# A helical minibinder on methylglyoxal synthase

## The helices and their footprint

We begin with a 70-residue minibinder that lays its first and third helices against methylglyoxal synthase from Streptomyces. Every structure and every effect on binding here comes from computation, and none from experiment.

Target sequence: MALVAHDAKKTELLDWAARHQEALRGCRLVATRTTGELLARRLGLRADLVASGPLGGDQQIGAMIVEERIALLVFFTDPLGTQPHESDVRALHRLAVVHDVPLASNPASADVLLPDACLRMAAPAPVEADAA

Starting binder: SRRRRMYRLLVGYLRSMLRLHEEKGNEEGIRAAREALREAERIYREYGDPRELYRAFRELIARRRSAFFQ

Co-folded model of the target and the binder:
């Protein structure tokens, strides 16, 4: 599960994560550096860190989407702001669409999608039936 | 085990929803979340096969979804 937020939306992401911290502790989380450090400091949630957004973190998450390693992208975007790397953000959204990755851009959508994503992350996938 | 991991994740989610409804004073949501927790435990004990367990947990979530978001 990937957790990303624009700077103006990081508090909203943290509030959402706080509501679900018990479930999220059982999940493999990936976050951009600043977001992941806040999750750890404020909530004790551990995430694998990628770079910050301006330093290519969105591209790293995009690669993980292409590799089918992301069950849910939670990406709280600020529609009222302009970002210097806005093309990277749009590219990440496009990859989620192209690869049919569930995407939540607000807390209400994330609440709906979370339980199914959690179960998929723990379940055996039909394509990944035991090779060992 | 995969079975235990699925169960812990679902219970964690259901407990989060229970706390949300308790904060709101939503009596119907509180009852629904408590019933879902009991049902999740019964389903976990009933299904030893991880694929059948996954399907049963998905069905539980689908049946209870409207009560969780009132």
């Amino acid at each position: 599960m990937a957790l990303v937020a624009h700077d103006a939306k990081k508090t909203e992401l943290l509030d959402w994560a706080a509501r679900h911290q018990e479930a999220l502790r059982g999940c493999r989380l990936v976050a951009t550096r600043t977001t992941g450090e806040l999750l750890a400091r404020r909530l004790g949630l551990r995430a694998d860190l990628v770079a910050s957004g301006p330093l290519g973190g969105d591209q790293q998450i995009g690669a993980m989407i292409v590799e089918e390693r992301i069950a849910l992208l939670v990406f709280f975007t600020d529609p009222l702001g302009t970002q210097p790397h806005e093309s990277d953000v749009r590219a990440l959204h496009r990859l989620a669409v192209v690869h049919d990755v569930p995407l939540a851009s607000n807390p209400a959508s994330a609440d709906v999608l979370l339980p199914d994503a959690c179960l998929r992350m723990a379940a055996p996938a039909p394509v990944e039936a035991d090779a060992a | 085990s995969r079975r235990r991991r699925m169960y812990r994740l679902l219970v964690g989610y259901l407990r989060s929803m229970l706390r949300l409804h308790e904060e709101k004073g939503n009596e119907e949501g509180i009852r629904a979340a408590r019933e879902a927790l009991r049902e999740a435990e019964r389903i976990y004990r009933e299904y030893g096969d991880p694929r059948e367990l996954y399907r049963a947990f998905r069905e539980l979530i689908a049946r209870r979804r409207s009560a969780f978001f009132q």

On helix 1, the binder's M6, L9 and Y13 cover a largely nonpolar patch that includes the target's A23, L114, P115, C118, L119 and A122. Nearby, binder R15 and R19 form salt bridges with target E22. From helix 3, binder Y54, F57 and I61 converge on target L119, while binder R65 pairs with target D116.

Each round mutates the best design so far, which we call the template, and is judged against it.

## The central patch and its rim

Round 1 combines R15->T and F57->R, and the result is a large predicted loss. The variant has no reliable placement, so we can only reason from the old contacts. Threonine cannot reproduce the salt bridge to target E22, and arginine brings a charge to where a phenyl ring lay against target L119. Either could be responsible.

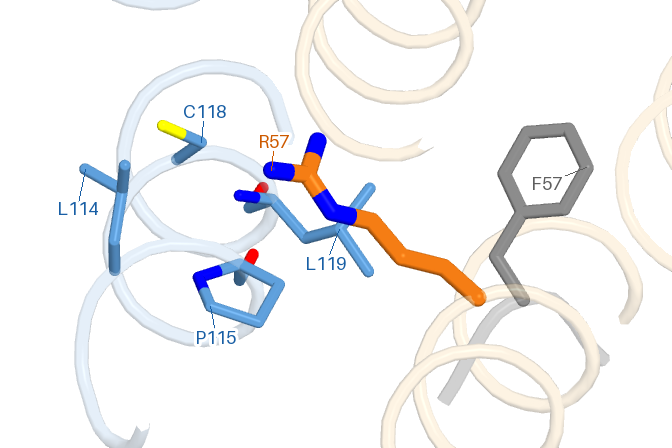
F57->R, with the variant overlaid on the template's pose, shows the old side chain in gray, the new one in orange, and target L114, P115, C118 and L119 in blue. Throughout, dashed lines are the polar contacts of just the one model drawn; the description keeps to bonds found in a majority of the models.

With M6->L and Y13->W in round 2, computed binding is essentially unchanged. Leucine keeps target L119 and A122 but no longer reaches A123. Tryptophan stays on target L114 and P115, gives up H20 and hydrogen-bonds to the backbone of D111. These trades may roughly cancel, and the template stays.

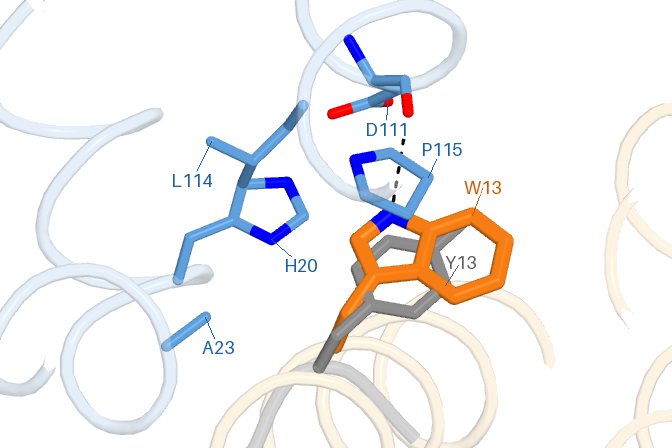
Y13->W is shown with target H20, A23, D111, L114 and P115.

Round 3 makes a single mutation, G12->A, for a predicted gain. Glycine only grazes target E22 and A23, whereas alanine's methyl group rests against both. It probably fills a small gap, and alanine also favors a helix more than glycine does. A12 enters the template.

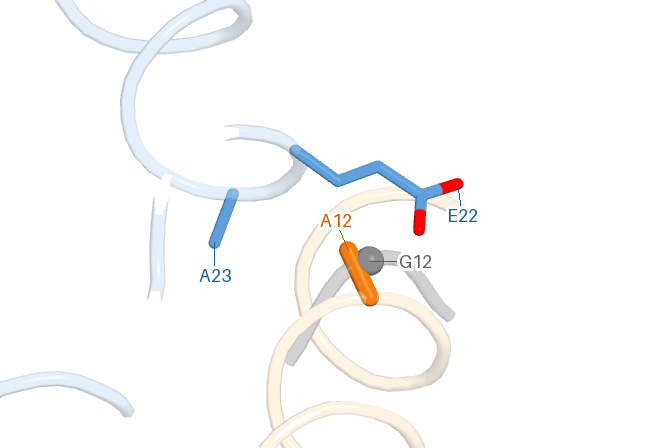
G12->A is shown beside target E22 and A23.

In round 4 we have F57->V and R58->Y, and computed binding goes down sharply, leaving no trustworthy pose. In the template, F57 leans on target L119, and R58 just brushes D116 and L119. Valine may be too short to replace the ring, and tyrosine removes a positive charge near an aspartate, but we cannot separate the two effects.

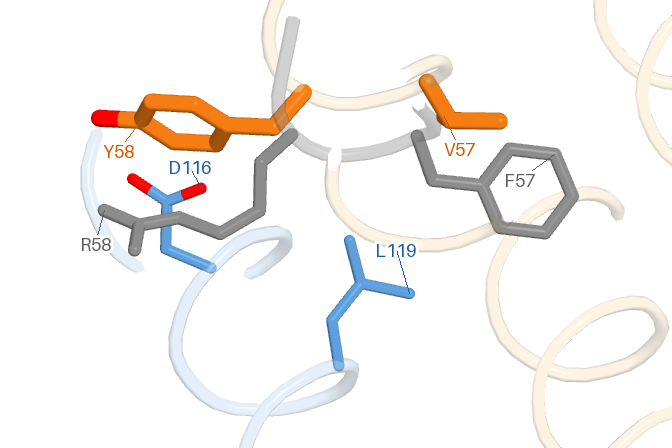
F57->V and R58->Y, overlaid on the template's pose, are shown with target D116 and L119.

Round 5, Y13->M with R51->V, is expected to reduce affinity. Methionine holds target L114 and P115 and adds C118, but loses H20 and the hydrogen bond that tyrosine makes to the D111 backbone in this template. Valine keeps target P124 and lets go of V127. The missing ring and hydrogen-bond donor at binder position 13 are a plausible cause, though both mutations shed contacts.

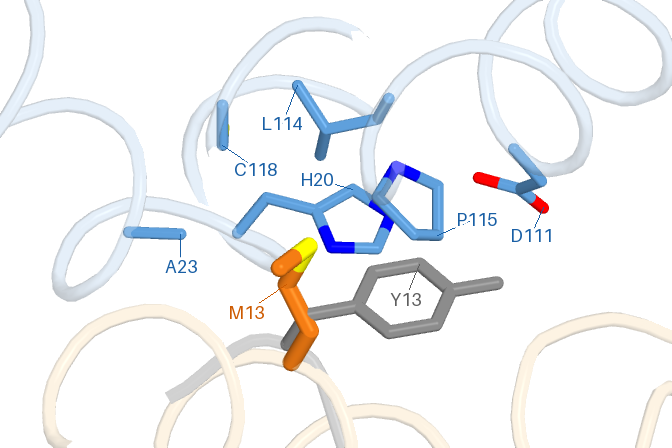
Y13->M is shown among target H20, A23, D111, L114, P115 and C118.

Round 6 pairs R5->F with F57->Y and gives a predicted loss. F5 sits against target G26 and A122 but cannot make arginine's hydrogen bond to the G26 backbone. Y57 still meets target L119, now with a hydroxyl that may suit this nonpolar spot poorly. Binder M6 also slips off target A123.

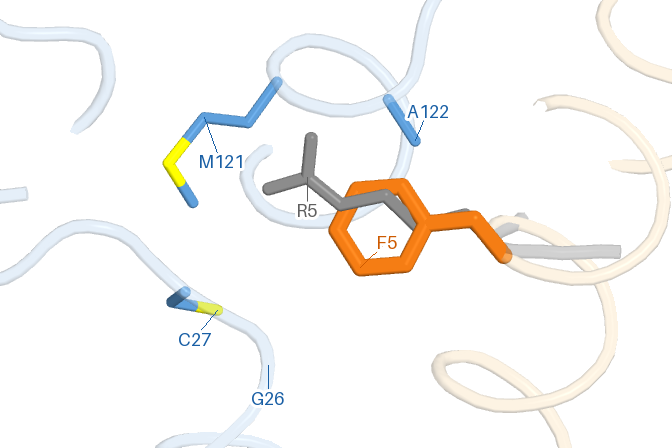
R5->F is shown near target G26, C27, M121 and A122.

In round 7, A12->E is expected to hurt. Glutamate touches the same target residues as alanine, E22 and A23, so the likely problem is a larger, negatively charged side chain beside the acidic E22. Of the three residues seen here, small, neutral alanine fares best.

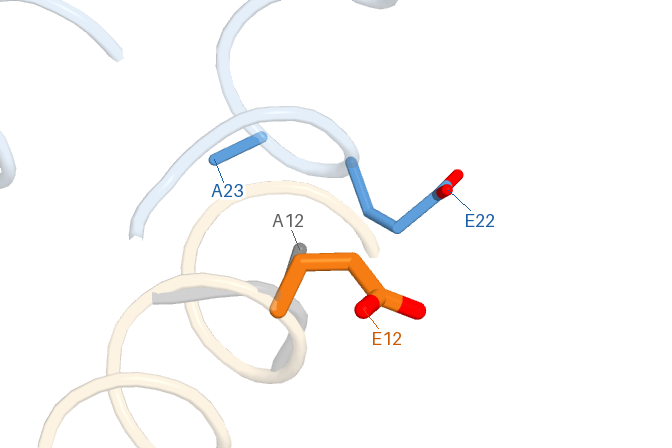
A12->E is shown next to target E22 and A23.

M6->F and I61->V together, in round 8, bring a steep predicted loss, and the binder's position becomes uncertain. In the template, M6 lies across target L119, A122 and A123, and I61 covers P115 and L119. A rigid ring might crowd the first site, or a shorter branch might underfill the second.

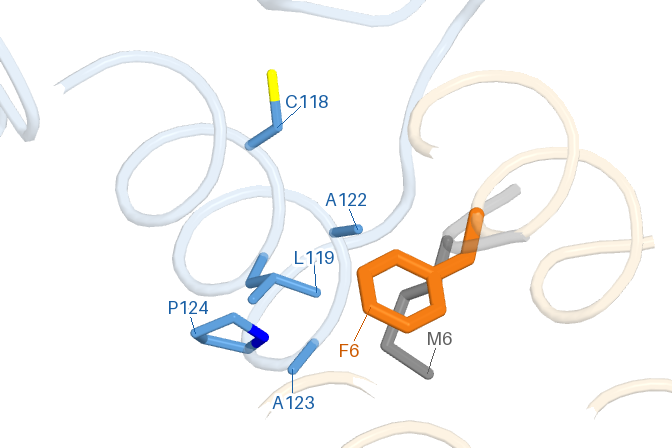
M6->F is shown with target C118, L119, A122, A123 and P124.

## The edges of the interface

Round 9 introduces L20->I and F69->H, and computed binding goes up. Binder I20 rests on target R19, as leucine did, and binder H69 takes over phenylalanine's contacts with target D111 and V112. Unchanged partners do not explain the gain, although a more polar ring may be a better neighbor for an aspartate. Both mutations are carried forward.

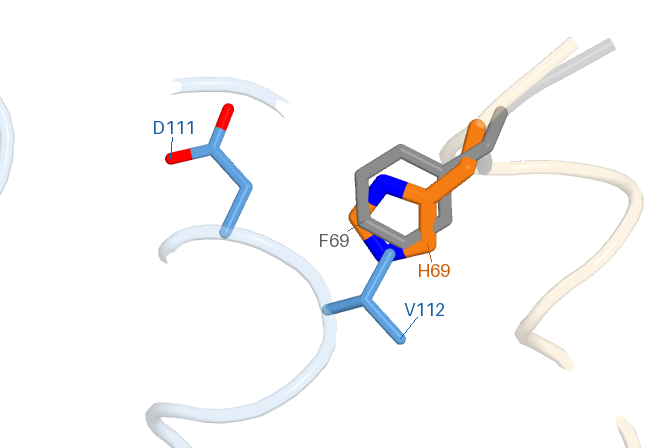
F69->H is shown against target D111 and V112.

For round 10, the mutations are R5->Y and I61->T, a pair expected to hurt. Tyrosine preserves the hydrogen bond to the target's G26 backbone and the contact with A122. The smaller, more polar threonine keeps target P115 but loses L119, and a new salt bridge from binder R19 to target E22 evidently does not compensate. As in round 6, binder M6 leaves target A123, so a ring at position 5 may disturb its neighbor, though neither round tests that alone.

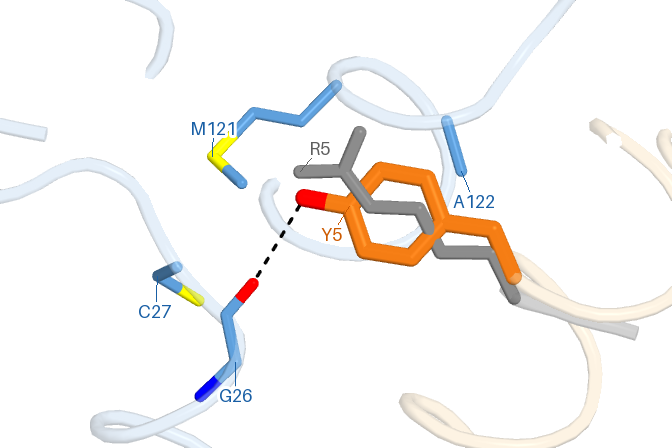
R5->Y is shown near target G26, C27, M121 and A122.

Round 11 is R2->P, which is expected to enhance affinity. Arginine hydrogen-bonds to the backbone of target A123 and lies against P124, while proline only skims A122 and P124. The contacts therefore offer no explanation. Proline is often comfortable at the start of a helix and may steady this end of the binder. P2 joins the template.

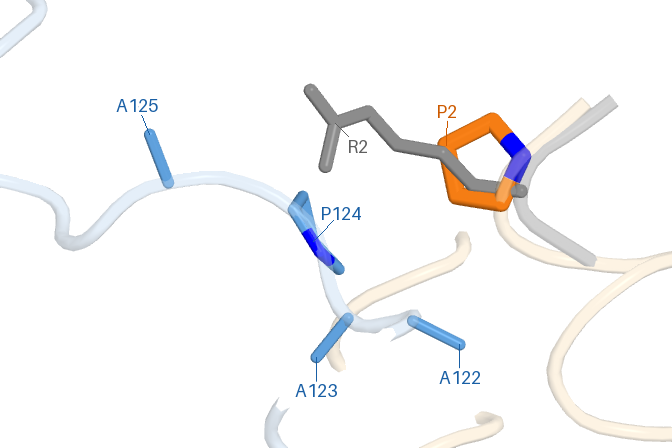
R2->P is shown beside target A122, A123, P124 and A125.

## Position 13 and the residues around the core

Round 12 joins Y13->W to A62->P, and computed binding goes down a long way, with no dependable pose. The template's Y13 engages target H20, P115 and the D111 backbone, while its A62 has no lasting contact with the target. Tryptophan was tolerated alongside M6->L, so suspicion falls on proline, which within helix 3 would remove a backbone hydrogen bond and could kink the helix.

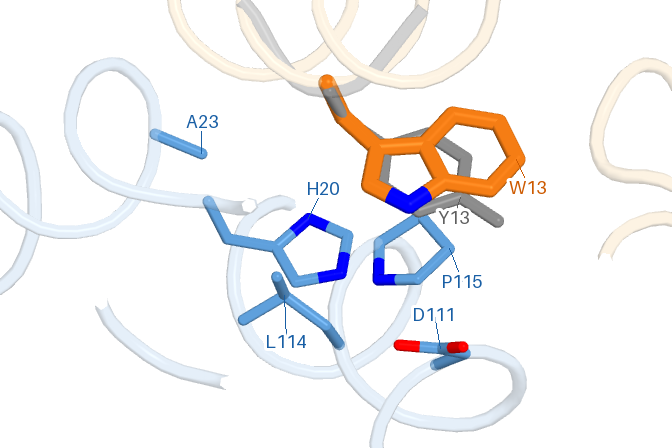
The Y13->W mutation of round 12 is shown with target H20, A23, D111, L114 and P115.

In round 13, Y13->W comes with R19->A, and the predicted loss is large. This time tryptophan lies on target L114 and P115 with neither the H20 contact nor the D111 hydrogen bond. Binder position 19 goes from a faint touch on target R19 and E22 to no steady contact, and binder R15 loses its salt bridge to E22. Tryptophan's fit may depend on its surroundings, but the alanine could contribute too.

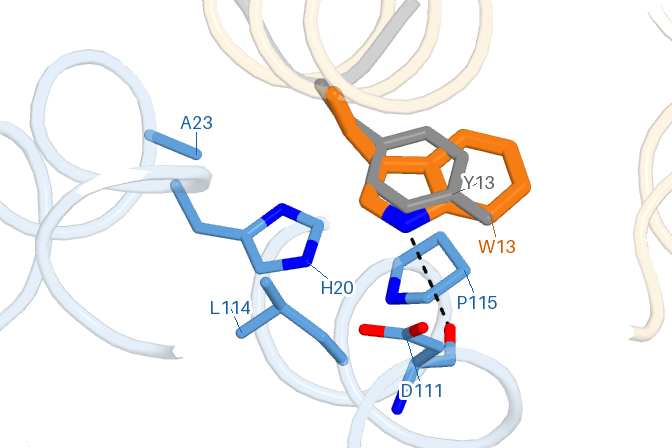
The Y13->W mutation of round 13 is shown with target H20, A23, D111, L114 and P115.

R51->I, in round 14, leaves computed binding about where it was, and we keep the template. Arginine meets target P124 and V127 and hydrogen-bonds to the A125 backbone. Isoleucine hardly reaches P124, although binder P2 now settles against it. Arginine's grip on this loop seems dispensable, which also points toward position 13 as the source of the loss in round 5.

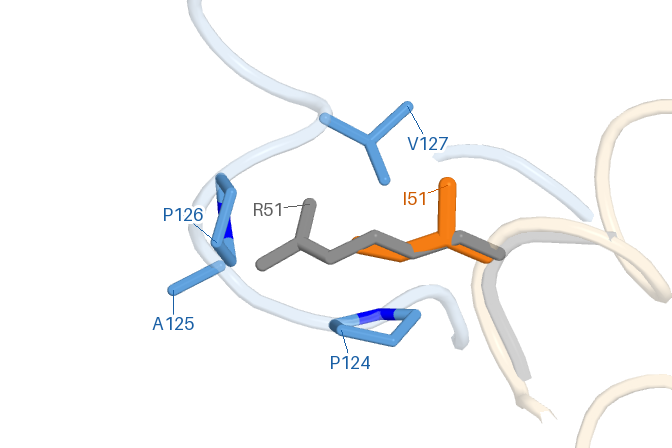
R51->I is shown along target P124, A125, P126 and V127.

Round 15 tests R19->I, with no appreciable predicted change, so it is not adopted. The binder's arginine was only glancing off target R19 and E22, and isoleucine makes no steady contact. Losing this charge is thus unlikely, by itself, to explain round 13.

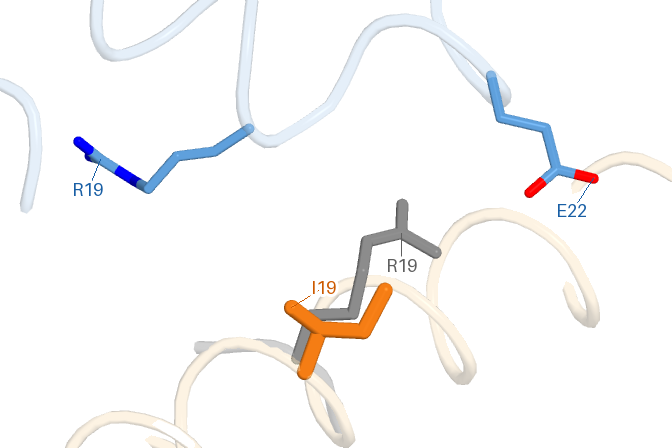
Binder R19->I is shown near target R19 and E22.

Round 16 combines H21->N and R58->I for a predicted gain. Binder position 21 stays clear of the target with either residue. At position 58, a salt bridge to target D116 gives way to isoleucine packing against D116 and L119, while binder I61 releases L119. Better nonpolar cover of that leucine is a reasonable guess, but asparagine could also be acting through the binder's fold. We keep both mutations.

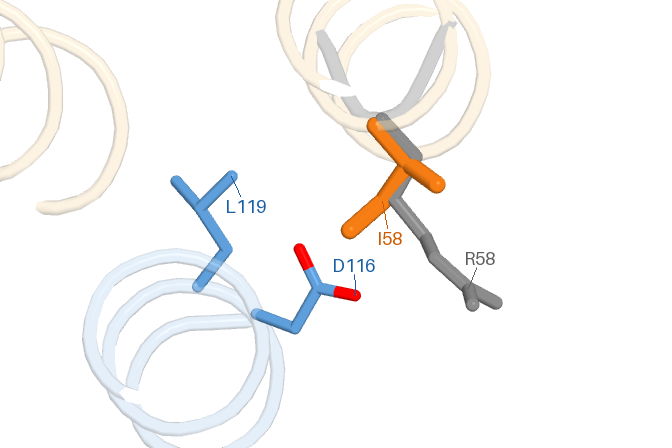
R58->I is shown against target D116 and L119.

## The whole interface

The best design is the one from round 16, carrying R2->P, G12->A, L20->I, H21->N, R58->I and F69->H. Its interface is modelled with confidence, and its predicted binding is far better than the starting design's.

Final binder: SPRRRMYRLLVAYLRSMLRINEEKGNEEGIRAAREALREAERIYREYGDPRELYRAFIELIARRRSAFHQ

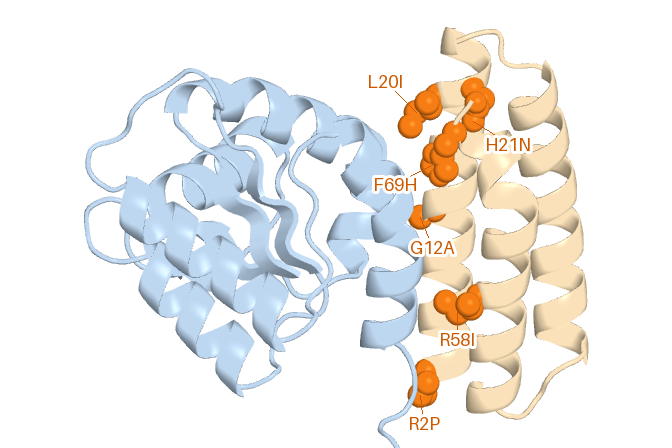
The whole final complex is shown with the target in pale blue, the binder in pale orange, and side chains that differ from the start as orange spheres.

So what does this target want? The predictions favor nonpolar and aromatic side chains around its L119, supplied by binder M6, Y54, F57 and I58, with binder L9 on target A23 and C118 and binder I61 on target P115. They favor a small, neutral alanine at binder position 12, and a tyrosine at 13 that combines ring packing with a hydrogen bond to the target's D111 backbone.

At the rim, the favored design places binder H69 beside target D111 and keeps salt bridges from binder R65 to target D116 and binder R19 to target E22. Binder positions 19 and 51 nonetheless tolerate isoleucine, and proline is preferred to arginine at position 2.

The clearest thing to avoid is glutamate at binder position 12, next to target E22. More tentatively, because these mutations came in pairs, the predictions disfavor replacing the binder's F57 or Y13, shrinking I61, putting rings at positions 5 or 6, and placing proline inside helix 3.